Target: DUF222 domain-containing protein from Gordonia jinhuaensis.

Target sequence: MSLVEQSVESDPDLSALGLPESLDEVDAAGLGEVVVRARRAGALMDWHRLRAMAEVFERLVAPYAEEDRRVYDAHARAANEIAMMLGRSQAGVETELMDAAHLFAGLPHVAQCLHDGVITGGHIRTIIARTALVGGQEYAPLVDDELAEALRRQGSWSLQRLRDERVRWFV

Starting minibinder: MTEEEKEEIEKIVEEGENSDDIDEWFESVFDLLIKHLKDLKETDKELYKRVMKVILRFILGDELDEILN

Folding the sequences together gives this model.
């Protein structure tokens, strides 16, 4: 029996994430908790995906930064390979590679908020887009620190409260 | 920074706090606010907090604005 088969059969990773193997015995209150825990697990997976994309950018694109034609070609080539594997557009993946690199290079404390489940992948996309103006600037670390602190201060305020009380987001 | 600069920043921050279009406002005043962040943090913590709150409101957008309150 392979190590992979033994790992799947024991499957402690689902239990560690607080996710049930079946919803058959879960009551209505328990379903709400599954939604919250699944969203936190999704945030962790988004962190890993974005981390890997940032690494792709740093290893395959950033080395050509001093050569405009080569950096453009390297970026397009790296994005095309990922796009083919995911069935996505090359242009969309090019944007995500740059966004991931921006996140981890310019906003490391905000990136940690995603890893820890304080915010979601949807929140991260908005934050990355809005922080483009401060990226690469001397004061960018100050914005990263303050934003992460604000997000963590309200972390337990959380997706459940935001969903239920103040925002009608089922559109 | 000068007292005149602080007064200008206070006026600009008040405009942002009351703005219905935070995106357009921020793009017009971005450089001035960002330029003085470090100085304000050291010399006027209350104005610093107001400036930072408006910057974070721009970054977080409308649906995440409750995080700041």

All structures and binding effects here are computed predictions that would need testing at the bench.

## E24K

Binder E24, in helix 2, had no steady target contact. I'd call E24K neutral for predicted binding against the baseline (the best design so far). K24 made no lasting contact either, which probably explains why reversing the charge mattered little.

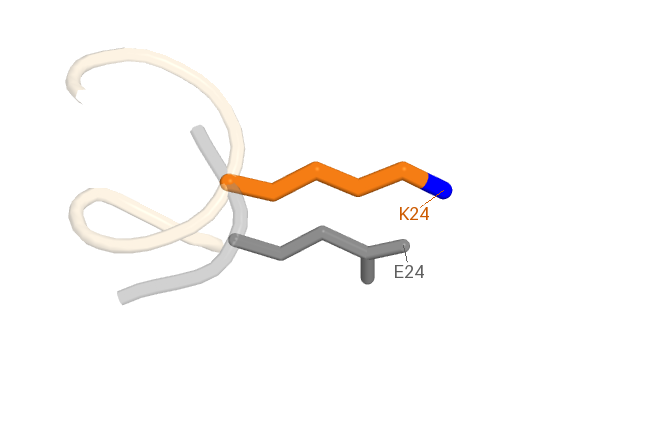
E24K, with no target residue near enough to draw; close-ups show old side chains in gray, new ones in orange and target residues in blue. In every panel, a dashed line is a polar contact in that particular model; the text follows the consensus of the predictions, so the two can differ.

## F58L and E63Y

Binder F58, in helix 3, lay against target R130, while E63, in helix 4, had no regular partner. Predicted binding by this mutant trailed the baseline's. It could not be placed reliably on the target, so neither swap could be singled out.

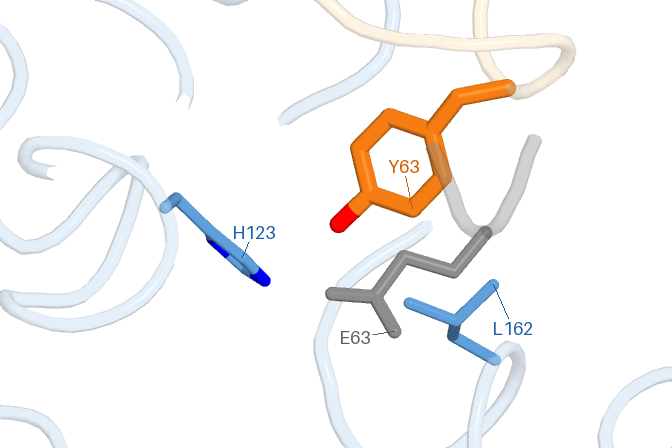
E63Y overlaid on the earlier pose, near target H123 and L162.

## L33V

Binder L33, in helix 2, stayed clear of the target. The prediction for L33V read: no real change from the baseline. The smaller valine also stayed clear, so there was apparently no contact to lose.

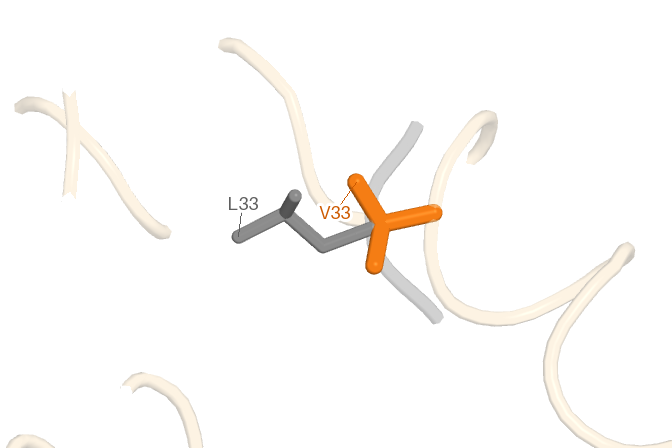
L33V, with no target residue within drawing range.

## E27L, I34L and E63H

Binder I34, in helix 2, rested on target V134 and Y139; E27 and E63 lacked steady contacts. With these swaps, the binder was expected to grip more tightly than the baseline, and all three were carried forward.

L34 kept the same partners, L27 grazed target L133, and H63 grazed target Q154 and R161. The binder shifted, bringing I67 onto target R153 while I59 left target R130 and L64 left target H123. Shedding two unpaired charges beside the interface may have helped, but no swap was isolated.

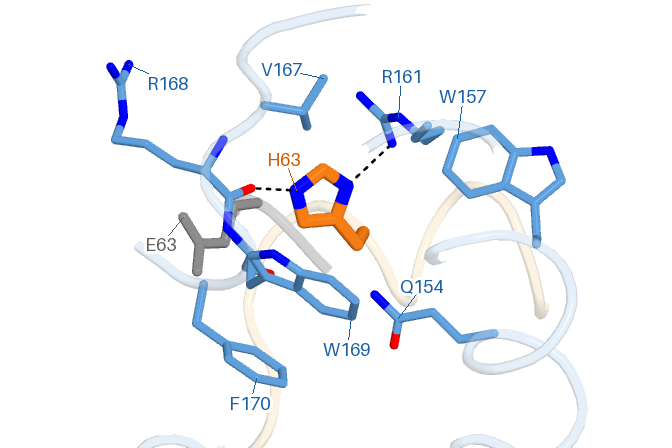
E63H, with the old binder overlaid on the new pose, near target Q154, W157 and R161.

## F30L and M52I

Binder F30, in helix 2, touched target V134, and M52, in helix 3, touched target E146. This pair of swaps hurt predicted binding. Both partners were retained and L30 added target L133, but the pose moved, costing binder E66 its salt bridge to target R161 and I67 its contact with target R153. Branched isoleucine may have fitted less easily than flexible methionine, though it was not tested alone.

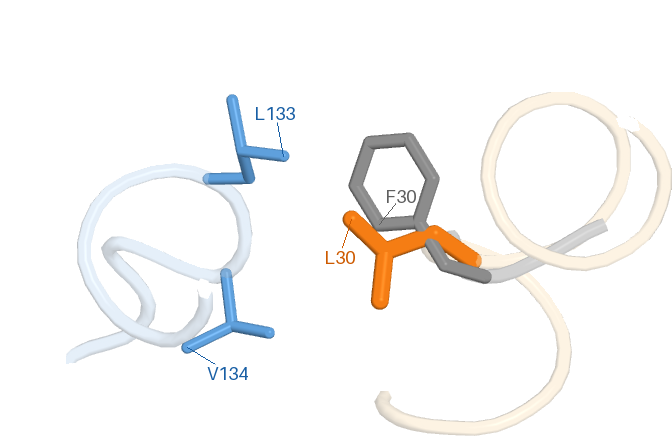
F30L beside target L133 and V134.

## F58A

Binder F58 leaned on target R130 and hydrogen-bonded to it through the backbone. The modelled F58A complex held together less tightly than the baseline. Alanine kept the hydrogen bond but lost the packing; the binder also shifted, and its E66 parted from target R161. The ring probably supplied a broad surface for the long arginine side chain that a methyl group could not.

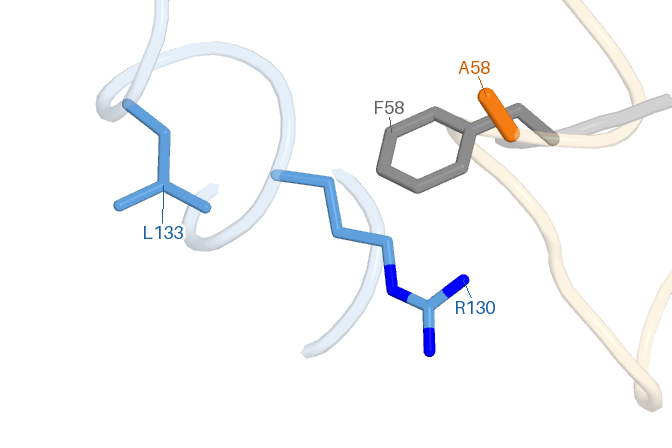
F58A beside target R130 and L133.

## D23E, L34V and I67L

Binder D23, in helix 2, formed a salt bridge with target R130. L34 touched target V134 and Y139, and I67, in helix 4, touched target R153 and Q154. I'd rate this mutant level with the baseline in predicted binding, and it was not kept.

E23 preserved the charge and the bridge. V34 retained only target Y139, L67 only target Q154, and binder E66 lost target R161. The lost contacts were perhaps peripheral in this pose.

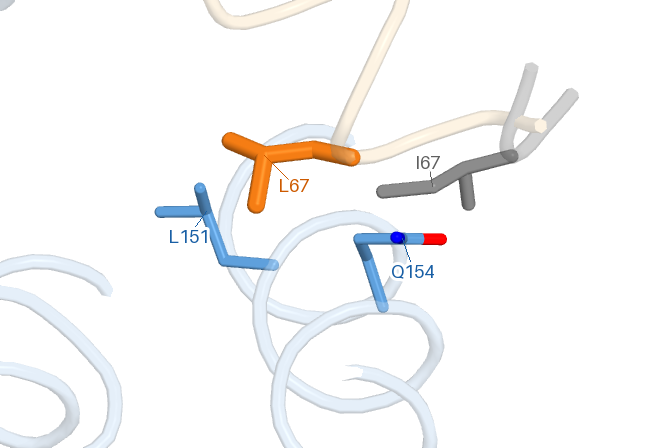
I67L, with the old binder overlaid on the new pose, near target L151 and Q154.

## D23N, F30Y and L60Y

Binder D23 paired with target R130, F30 met target V134, and L60, in helix 3, sat on target I127, L147 and L151. Computed binding resembled the baseline's, so the baseline stayed.

Uncharged N23 only brushed target R130 and F170, Y30 brushed target L133, and Y60 still covered target I127 and L151. In a shifted pose, binder I59 traded target L147 for R130. The salt bridge seemed dispensable here, unless other changes offset its loss.

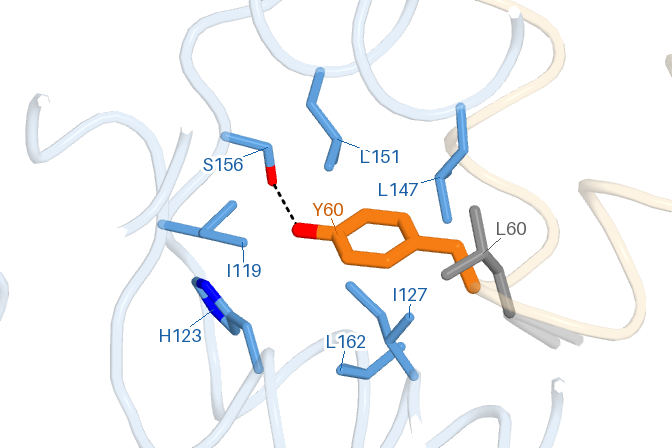
L60Y among target residues including I127, L147 and L151.

## L34I, I59V and D62F

Binder L34 touched target V134 and Y139, I59 in helix 3 nestled against target I127, T131 and L147, and loop residue D62 had no steady partner. The predicted result was a step back from the baseline.

I34 lost target V134, V59 lost target L147, and F62 only skimmed target L162. The pose moved, and binder I67 left target R153. Valine may have been too short to fill the nonpolar patch, although the other swaps could have contributed.

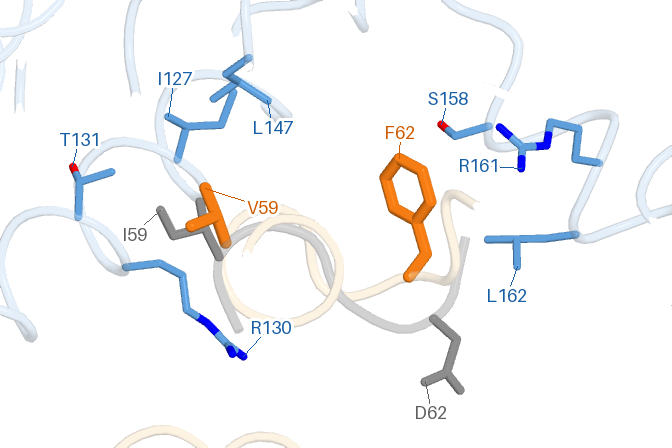
I59V and D62F near target I127, T131, L147 and L162.

## Y48H and F58L

Binder Y48, in helix 3, both hydrogen-bonded to and pressed against target E146, while F58 held target R130. Once both were swapped, the predicted grip was far looser than the baseline's. No dependable pose emerged. Histidine may have been too short to replace tyrosine's hydroxyl, but F58L had also featured in an earlier weakened mutant, so Y48's share was unclear.

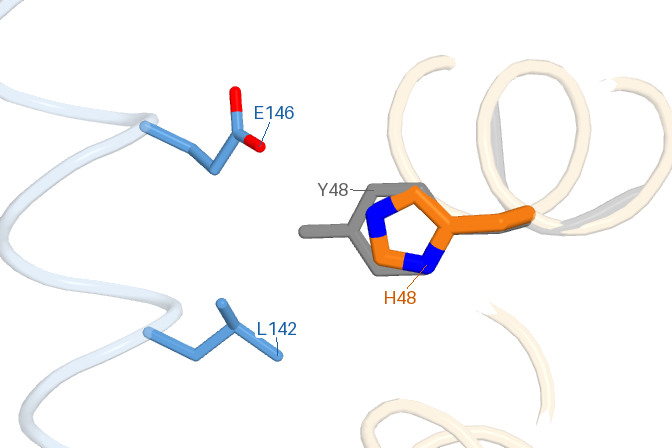
Y48H overlaid on the earlier pose, near target L142 and E146.

## L60E and I67L

Binder L60 covered target I127, L147 and L151, and I67 met target R153 and Q154. Together these swaps harmed computed binding. E60 lost target I127 but stayed against both leucines. The binder moved, L67 made a backbone hydrogen bond to target R39, and E66 lost target R161. Since I67L had been tolerated in another combination, the likelier cause was a charge placed on a greasy surface.

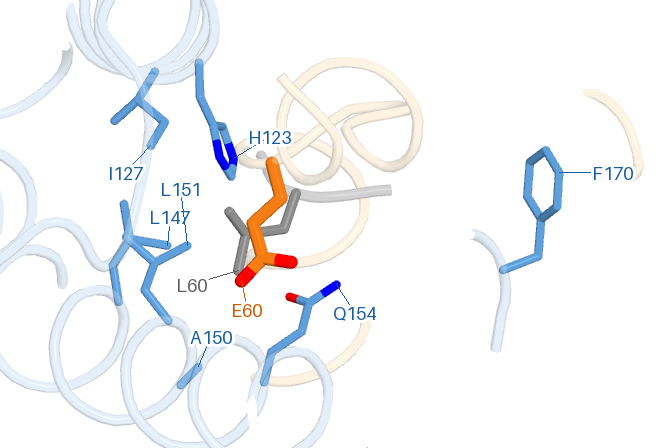
L60E near target I127, L147 and L151.

## K35P and L64Y

Binder K35, in helix 2, had no steady contact, and L64, in helix 4, rested on target A150. This mutant's complex was predicted to be far tighter than the baseline's, and both swaps were adopted.

P35 merely grazed target Y139 and Y64 had no steady partner, so their own contacts did not explain the gain. The binder settled differently: H63 hydrogen-bonded to target T126, M52 reached target V143 and I59 regained target R130. Meanwhile K41, I59 and L60 left target L142, L147 and L151, respectively. Helix-bending proline or bulky tyrosine may have favored this arrangement.

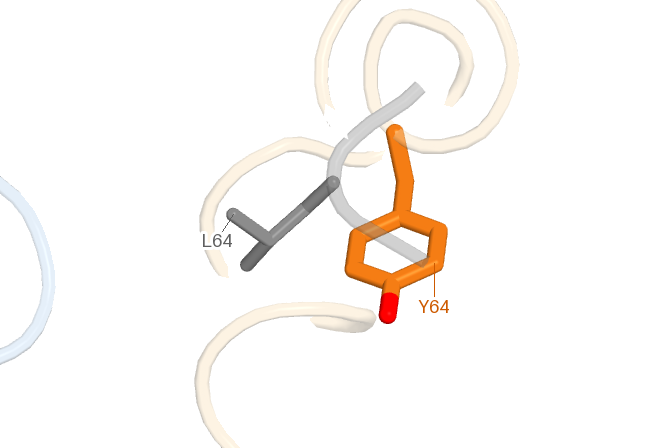
L64Y, with the old binder overlaid on the new pose and no target residue close enough to draw.

## I67L

Binder I67 now lay against target H123 and L151. I'd call I67L a winner over the baseline for predicted binding, and it was carried forward.

L67 kept both partners and added target I119, while binder E66 gained a salt bridge to target R39. Binder L37, I59 and L68 let go of target L142, R130 and Q154, respectively. Leucine branches farther from the backbone, which probably suited this site. Earlier mutants containing I67L had carried other swaps and started from a different pose.

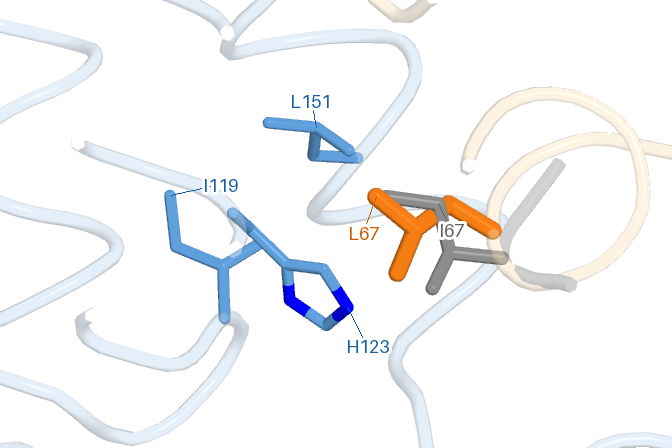
I67L against target I119, H123 and L151.

## F58E and I59W

Binder F58 held target R130 through its ring and backbone, and I59 touched target I127 and T131. Predicted binding by this mutant fell far short of the baseline's.

E58 hardly met target R130, despite the opposite charge. W59 hydrogen-bonded to that arginine and spread widely, reaching target L107, V134, V143 and L147 among others. Despite further gains along helix 2, binder D23 lost its salt bridge and L60 lost target I127 and L147. Tryptophan may have crowded out its neighbor, compounding the loss of the ring at 58.

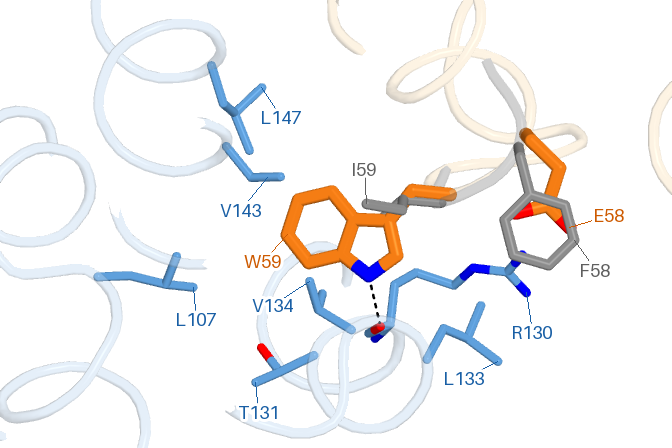
F58E and I59W, with the old binder overlaid on the new pose, near target R130, T131, V134 and L147.

## L27V and K41H

Binder L27 and K41, both in helix 2, lightly touched target L133 and L142, respectively. The computed verdict was no change from the baseline, which stayed. V27 lost its contact, while H41 sat more fully on target L142. Both positions probably lay at the rim, where small changes counted for little.

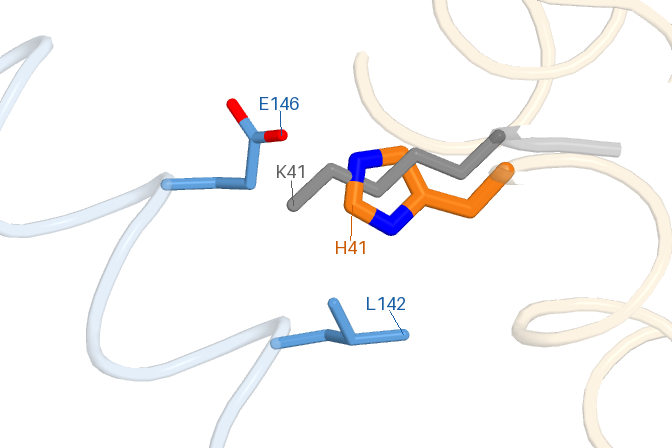
K41H near target L142 and E146.

## F30S

Binder F30 still rested on target V134. With F30S, the binder was expected to grip about as tightly as the baseline, and the swap was not kept. S30 lost the contact, binder I59 regained target R130, and E66 lost target R39. As with the mutant containing F30Y, the contact with target V134 appeared dispensable.

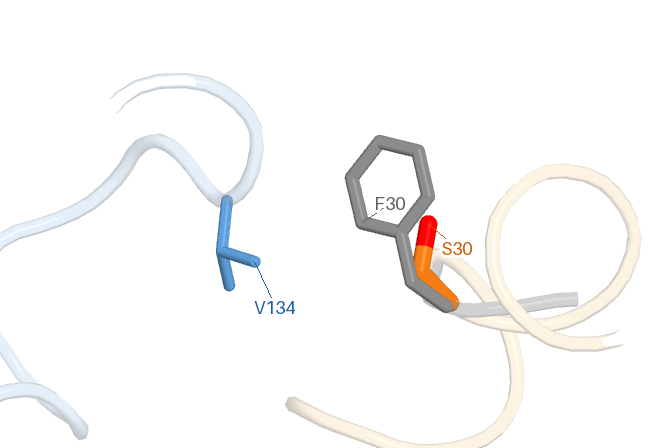
F30S near target V134.

## What the predictions favor

The best design carried E27L, I34L, K35P, E63H, L64Y and I67L. Its modelled interface was confident, and its predicted binding was far better than the starting design's.

Final sequence: MTEEEKEEIEKIVEEGENSDDIDEWFLSVFDLLLPHLKDLKETDKELYKRVMKVILRFILGDHYDELLN

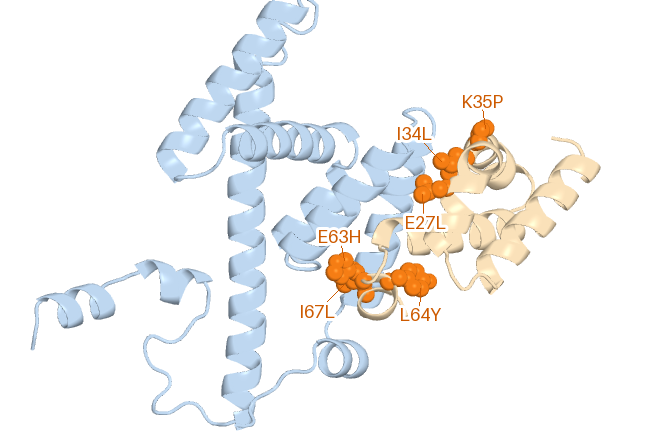
The final complex, with the target in pale blue, the binder in pale orange and the changed side chains as orange spheres.

The predictions favored a nonpolar center, with binder L56, I59 and L60 covering target I127, T131 and L147, and leucine at 67 against target I119, H123 and L151. They also favored phenylalanine at 58 against target R130, since every mutant that replaced it fared worse. P35 and Y64 were favored as a pair, apparently through the pose.

Around this center, binder Y48 and H63 hydrogen-bonded to target E146 and T126, and D23 and E66 paired with target R130 and R39, although each salt bridge was lost in some mutant without a net penalty. Binder positions 24, 27, 30, 33 and 41 looked tolerant. The clearest thing to avoid was losing the ring at 58. Combined swaps also argued against a charge at 60, a smaller or much larger side chain at 59, histidine at 48 and isoleucine at 52.